# Minibinder design against archaeal GrpE

The target, an archaeal GrpE protein or possibly one domain of it: MDEDSDVVEEALAEEPVAEPEIEEVDPLVEALSRAESAEKEISYRDAEIQNVRKRLMAEKAIAIQFGGMGMARKMLTVLGDIDRALSVKEDEGLALIRSKMWSELSGDGVSKIMTAGEKFDPTKMEAITTLPPSEEYPSNSIIDELETGYLYKDRVLVPARVVVASDQ

The starting design, a 64-residue minibinder with three helices: SRLERAIRALSPEERAALRARNLEYLRRMRRELRDSGGSQSPDERRYQIERIERLAEIIDRLAP

Predicted starting complex, target first:
Amino acid sequence: MDEDSDVVEEALAEEPVAEPEIEEVDPLVEALSRAESAEKEISYRDAEIQNVRKRLMAEKAIAIQFGGMGMARKMLTVLGDIDRALSVKEDEGLALIRSKMWSELSGDGVSKIMTAGEKFDPTKMEAITTLPPSEEYPSNSIIDELETGYLYKDRVLVPARVVVASDQ
Amino acid sequence: SRLERAIRALSPEERAALRARNLEYLRRMRRELRDSGGSQSPDERRYQIERIERLAEIIDRLAP
Repeated sequence: MDEDSDVVEEALAEEPVAEPEIEEVDPLVEALSRAESAEKEISYRDAEIQNVRKRLMAEKAIAIQFGGMGMARKMLTVLGDIDRALSVKEDEGLALIRSKMWSELSGDGVSKIMTAGEKFDPTKMEAITTLPPSEEYPSNSIIDELETGYLYKDRVLVPARVVVASDQ
Repeated sequence: SRLERAIRALSPEERAALRARNLEYLRRMRRELRDSGGSQSPDERRYQIERIERLAEIIDRLAP
């Protein structure tokens, strides 16, 4: 007990000053350990920054690529109104405007969903109703297109509306 | 006219059954539009109205 107390008191008296294990660890080894930890932390945070940057660049690219979809959808409703007006009354001026409008939409990435000679595809078409299959129209074939569908680049903007041959 | 040819190929019994089925479907769509009138966006409402119109046209073509 007294020897342990003496050792403890001597160790306490010398711990702030002279414990060789503490001194050997503290000066240079501790500084190098802190530098190593800091380098690892910087490396980890750099990797996090690069991951965030990659994600943000991908999100930006998508936003730029598809940012026109909402406006294109609105313009297609106007195109439909023009087509209805042309079906009622011939109007060469309006037909030229319609042609120009389609050219601009097409140049921005709008295209028609093809239905003639195609099978029904529910990812880009909506079946309004079905009729029984026949020799001319096998099951799952498109009998008629009721409304044109549109893509914006590779995404469905407006589904085509069709009548499908089906046994339902 | 492709649709009209397909309809003419149906027997009278097939045509009448198809017409009755599509009339019931149209009634259901009209009820759903009425019941959802306050909760639909304008675009969703217009989309459903257009569907109803296209189906009604087909029902008329199925008439004898």

The site is a surface of strands and loops. Binder helix 3 lies across target I128 and L146, flanked by the charged E126, E147 and R161. Helix 2 meets the target loop from T129 to P132, and helix 1 reaches E136, D144 and V163. Throughout, residues numbered above 64 are the target's and the rest are the binder's.

Every structure here, and every call of stronger, weaker or unchanged binding, comes from computation rather than measurement. Each mutant is made from the best design so far and compared with it.

## Polar contacts along the helices

The first mutant is R54->K, in helix 3, where the arginine packs on I128, L146 and E147 and forms a salt bridge with E147. Predicted binding is about the same, so the starting design stays. The lysine only rests against E147, while Y47 gains packing on E126. The salt bridge seems to add little overall.

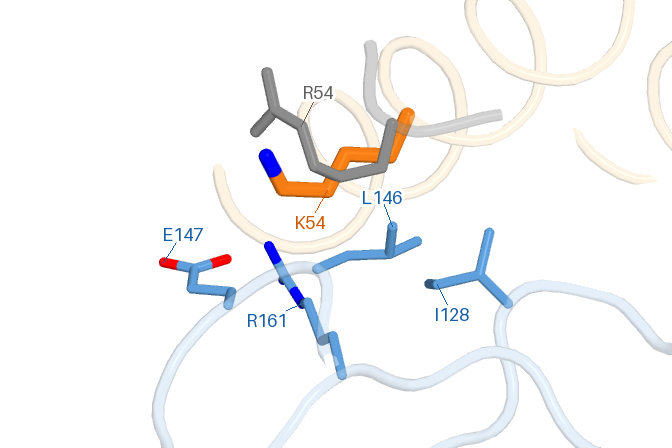
R54->K near target I128, L146, E147 and R161, with the old side chain gray, the new one orange and the target's residues blue. Each close-up shows one of several predicted models, with close polar atoms joined by dashes; some don't hold up in repeat predictions, and the text doesn't count them.

In helix 2, N22->L replaces an asparagine that hydrogen-bonds to T129. This mutant is predicted to bind far worse, and no reliable bound arrangement emerges. Leucine is similar in size but cannot make that bond, which suggests that T129 needs a polar partner here.

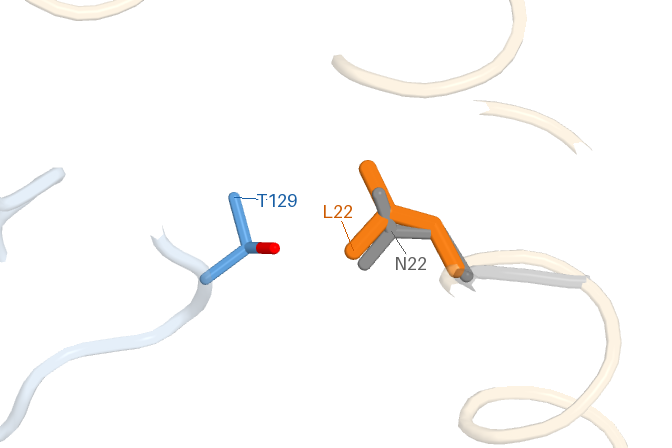
N22->L beside target T129, overlaid on the earlier design's pose.

R5->S shortens a helix 1 residue that forms a salt bridge with E136. The prediction hardly moves, and R5 stays. Serine makes no lasting contact with the target, and Y47 again picks up E126. The bridge looks dispensable, perhaps because water competes well for charges at the edge of the site.

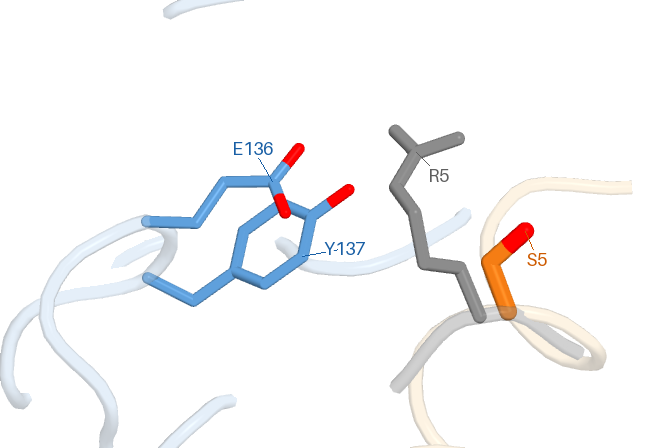
R5->S with target E136 and Y137.

## The I128 patch and the binder's N-terminus

L10->M/R54->Q/L55->D changes the loop leucine that packs on P132, the arginine spanning I128, L146 and E147, and the adjacent leucine on I128. Predicted binding is far worse, with no dependable placement on the target. An aspartate against nonpolar I128 is a plausible cause, but the three replacements cannot be separated.

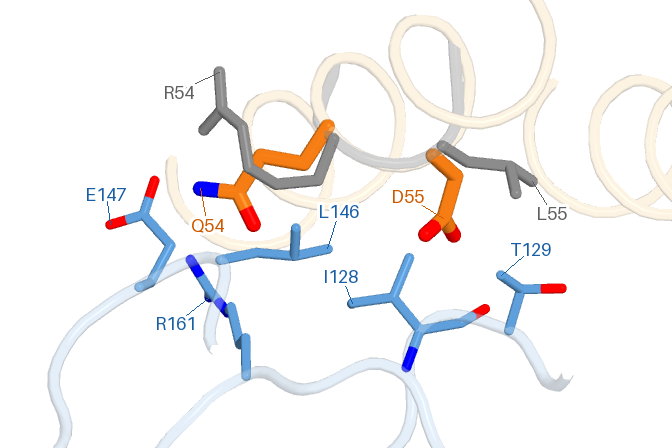
R54->Q and L55->D overlaid on the earlier design's pose, with target I128, T129, L146, E147 and R161.

R2->Q alters a helix 1 arginine that only grazes Y137 and I143. The mutant is predicted to bind worse and is dropped. Glutamine brushes the same residues and D144, so the contacts do not explain the loss.

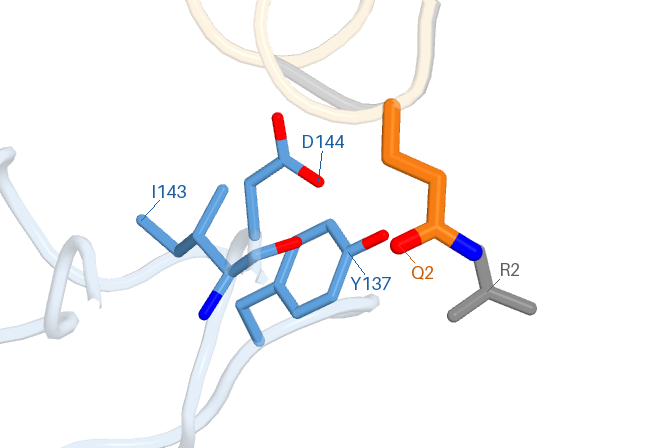
R2->Q near target Y137, I143 and D144.

R54->L returns to the arginine that lies over I128 and L146 and pairs with E147. It is predicted to bind better and becomes the best design so far. Leucine packs on all three residues and also on R161. A compact nonpolar side chain probably suits this patch, where it can cover hydrocarbon without bringing a charge out of water.

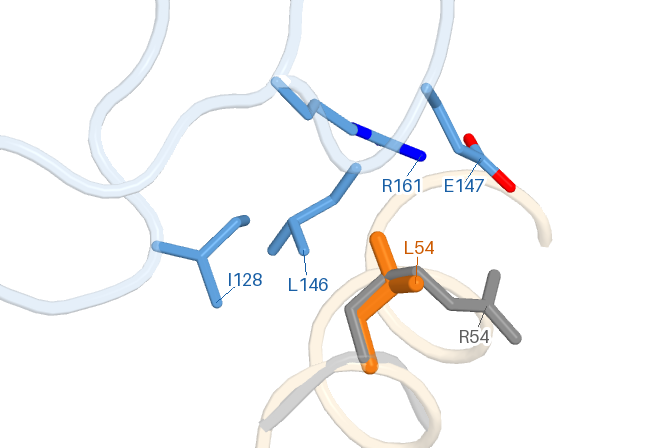
R54->L among target I128, L146, E147 and R161.

Next comes R2->L/L3->Y/L10->F. In the model of the best design so far, R2 hydrogen-bonds to Y137 and the backbone of I142 and I143. L3 packs on D144 and V163, its backbone bonding to D144, and L10 rests on P132. The combination is predicted to bind far worse, and its position on the target is uncertain. The larger rings may crowd the interface, though no single replacement can be blamed.

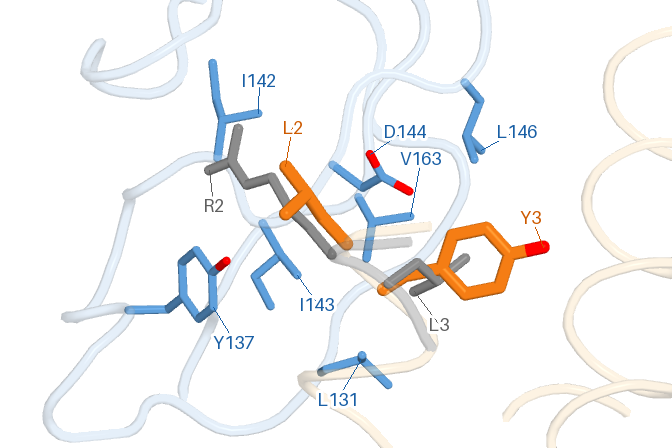
L3->Y and R2->L with target Y137, I142, I143, D144 and V163.

## The rim at E126, D144 and P132

Y25->W/Y47->F/R51->H replaces a helix 2 tyrosine that skims I128, a helix 3 tyrosine on R161, and an arginine that packs on E126 and I128 and forms a salt bridge with E126. Predicted binding holds level, and the set is not kept. W25 packs on I128 and T129, and the backbone of F47 hydrogen-bonds to R161. H51 stays on I128 and hydrogen-bonds to its backbone and to E126. The new contacts may simply balance those lost.

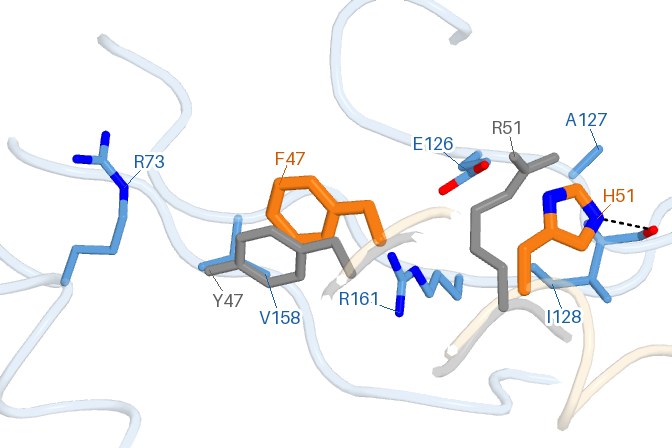
R51->H and Y47->F with target E126, I128, V158 and R161.

L3->K puts a positive charge in place of the leucine lying against D144 and V163. The prediction is far worse binding, without a trustworthy pose. Although D144 offers an opposite charge, this spot appears to need leucine's nonpolar fit against V163.

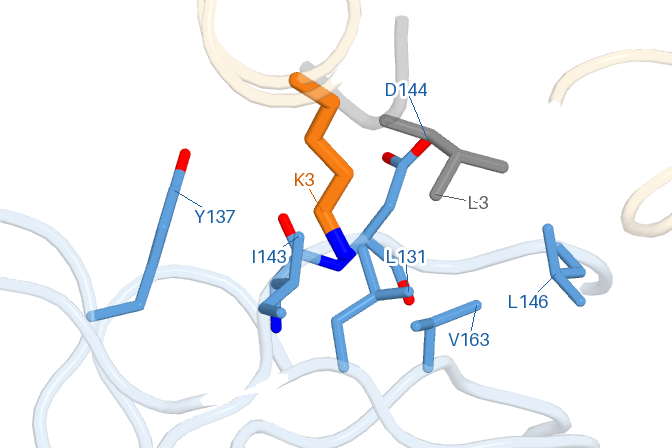
L3->K overlaid on the earlier design's pose, near target L131, D144, L146 and V163.

L18->V trims a helix 2 residue that packs on P132. The two designs are predicted to bind about equally, so leucine stays. Valine still reaches the proline, suggesting that either aliphatic side chain will do.

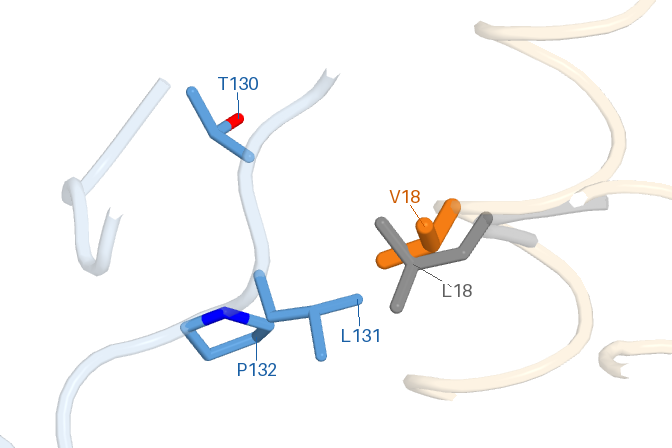
L18->V beside target T130, L131 and P132.

R2->P removes the side chain that hydrogen-bonds to Y137 and the backbone of I142 and I143. Predicted binding is essentially unchanged, and R2 is retained. Proline packs on D144 instead, and it is generally well tolerated at the start of a helix. The arginine's bonds therefore seem replaceable.

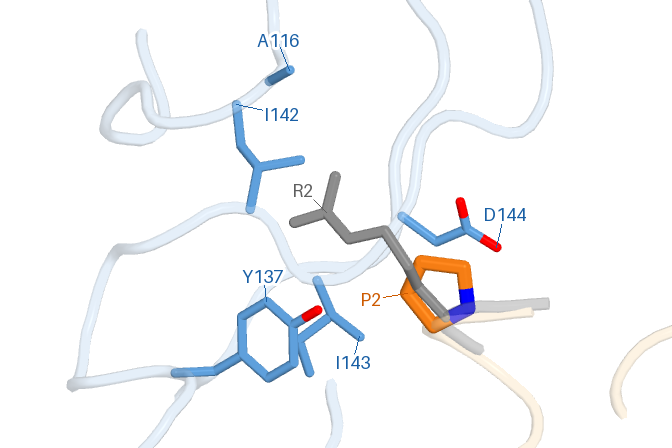
R2->P near target Y137, I142, I143 and D144.

L10->F/Y25->S/L55->D changes the leucine on P132, the tyrosine at the edge of I128 and the leucine packed on I128. This mutant is predicted to bind far worse. F10 packs on L131 and P132, but S25 has no stable contact and D55 hardly reaches I128. Added contacts from Y47, R51 and I58 do not make up the difference. Uncovering I128 is a likely cause, though none of the replacements is tested alone.

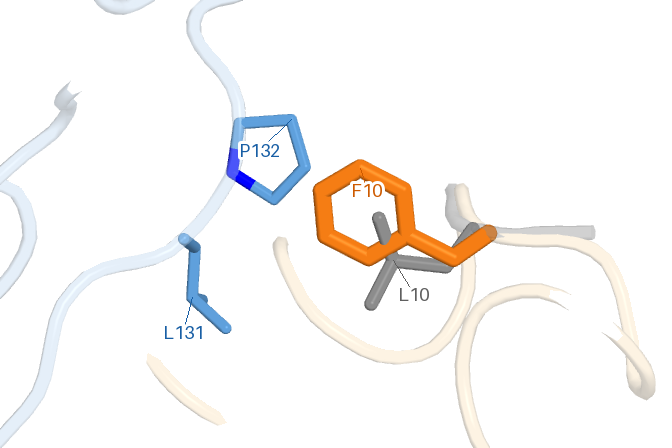
L10->F with target L131 and P132.

## Helix 3 and the charges around E147

Y47->W/E50->R/I58->V makes three replacements along helix 3. Y47 packs on R161, E50 forms a salt bridge with R161 but sits near the like-charged E147, and I58 packs on T129. The mutant is predicted to bind better, and all three replacements carry forward. W47 packs on E126, and V58 on T129 and L146. R50 packs and forms a salt bridge with E147, though it comes close to the positive R84. Turning repulsion from E147 into attraction may help, but the gain belongs to the set.

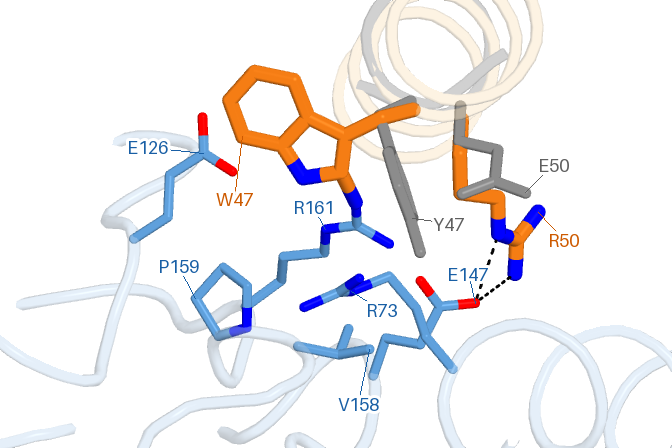
Y47->W and E50->R with target E126, E147, V158 and R161.

L55->Y enlarges the leucine that sits on I128. Far worse binding is predicted. Tyrosine still packs on I128 and hydrogen-bonds to its backbone, and W47 gains V158. However, L54 and V58 lose L146, and L18 loses P132. The ring probably shifts the binder, costing more packing than the new bond repays.

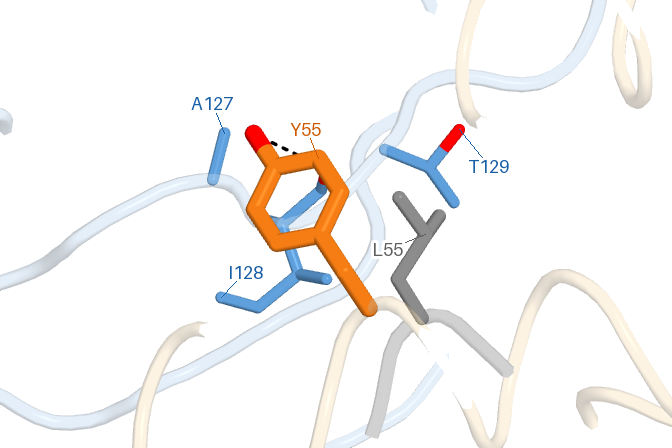
L55->Y beside target A127, I128 and T129.

L54->K puts a charge on the residue packed against I128, L146, E147 and R161. It is predicted to bind far worse. Lysine keeps the other contacts but loses R161, and R50 no longer packs on E147. Lysine matched arginine earlier, but it now displaces the preferred leucine, and its charge may also sit poorly near R50.

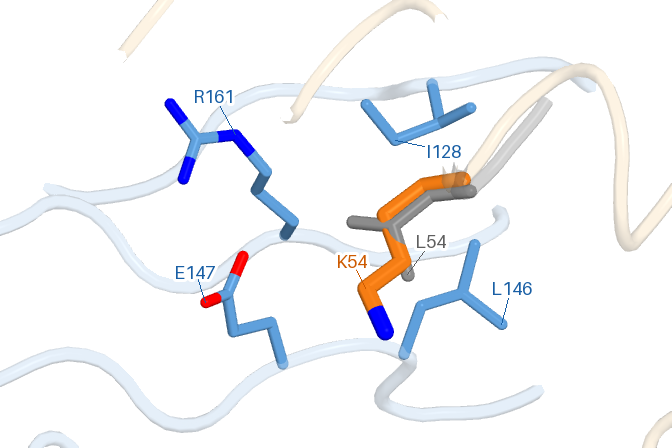
L54->K among target I128, L146, E147 and R161.

A9->R/N22->D/R51->E changes a helix 1 alanine with no consistent target contact, the asparagine bonded to T129, and the arginine paired with E126. Predicted binding is comparable, and the set is not adopted. R9 forms a salt bridge with E136, D22 keeps the hydrogen bond to T129, and R21 adds another. E51 still packs on E126 despite their like charges. Gains may offset that repulsion, and D22 fits the idea that T129 wants a polar partner.

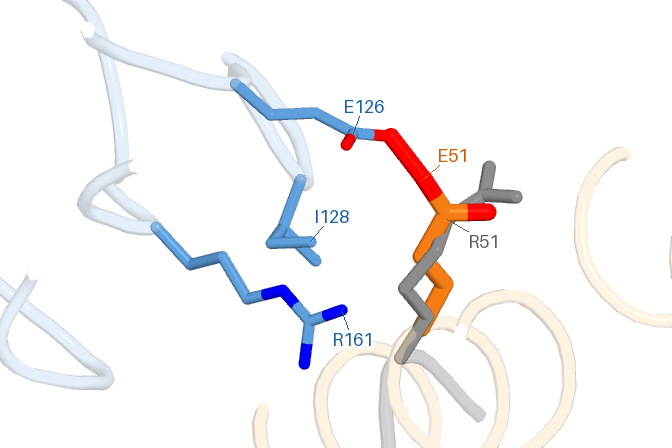
R51->E with target E126, I128 and R161.

L54->Q offers a neutral, polar side chain in place of the leucine on I128, L146, E147 and R161. The mutant is predicted to bind far worse. Glutamine hydrogen-bonds to E147 and packs on L146 and R161, but it loses I128. R50 also loses its packing on E147, and V58 loses L146. A hydrogen bond is apparently a poor exchange for nonpolar packing here.

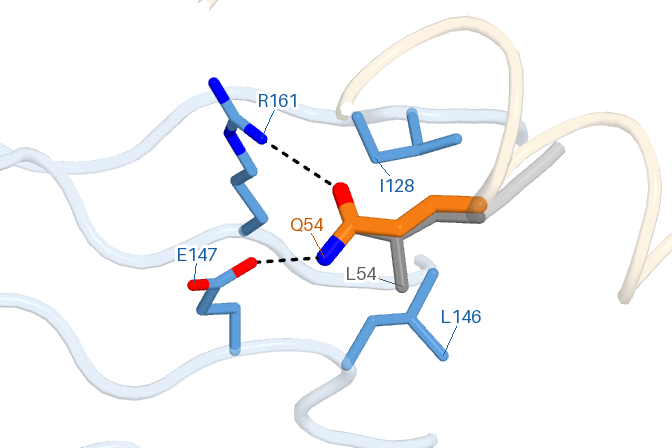
L54->Q among target I128, L146, E147 and R161.

## What this GrpE surface wants

The best design overall carries Y47->W/E50->R/R54->L/I58->V. It is predicted to bind far better than the start, with a confidently modelled interface.

Its sequence: SRLERAIRALSPEERAALRARNLEYLRRMRRELRDSGGSQSPDERRWQIRRIELLAEVIDRLAP

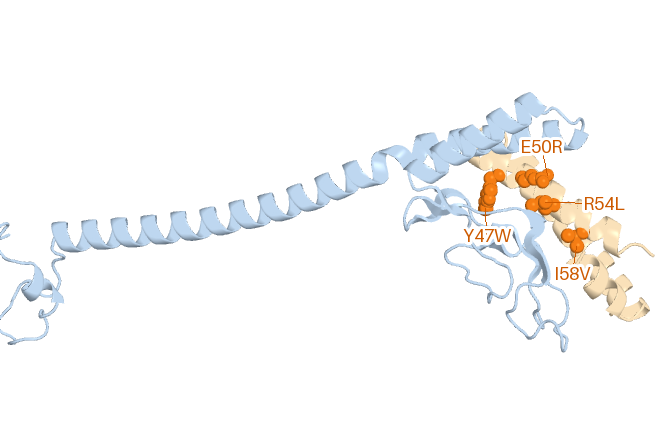
The whole final complex, with the target pale blue, the binder pale orange and the side chains that differ from the start as orange spheres.

The predictions favor medium-sized aliphatic side chains at the main contacts: L54 across I128 and L146, L55 on I128, and L3 against D144 and V163. They also favor a small hydrogen-bonding partner for T129 at position 22, either asparagine or, on evidence from a combined mutant, aspartate. W47 on E126, R50 on E147 and V58 on T129 and L146 are favored as a group.

The rim looks more forgiving. Salt bridges from binder positions 5 and 51 appear optional, position 18 accepts valine against P132, and position 2 accepts proline, though glutamine fares worse. L10 is safest kept, since it is replaced only in combinations predicted to bind far worse.

The predictions argue against charged or polar residues at 54, lysine at 3, leucine at 22, and tyrosine or probably aspartate at 55. On this surface, a new hydrogen bond is not expected to pay for disturbed packing around I128 and L146.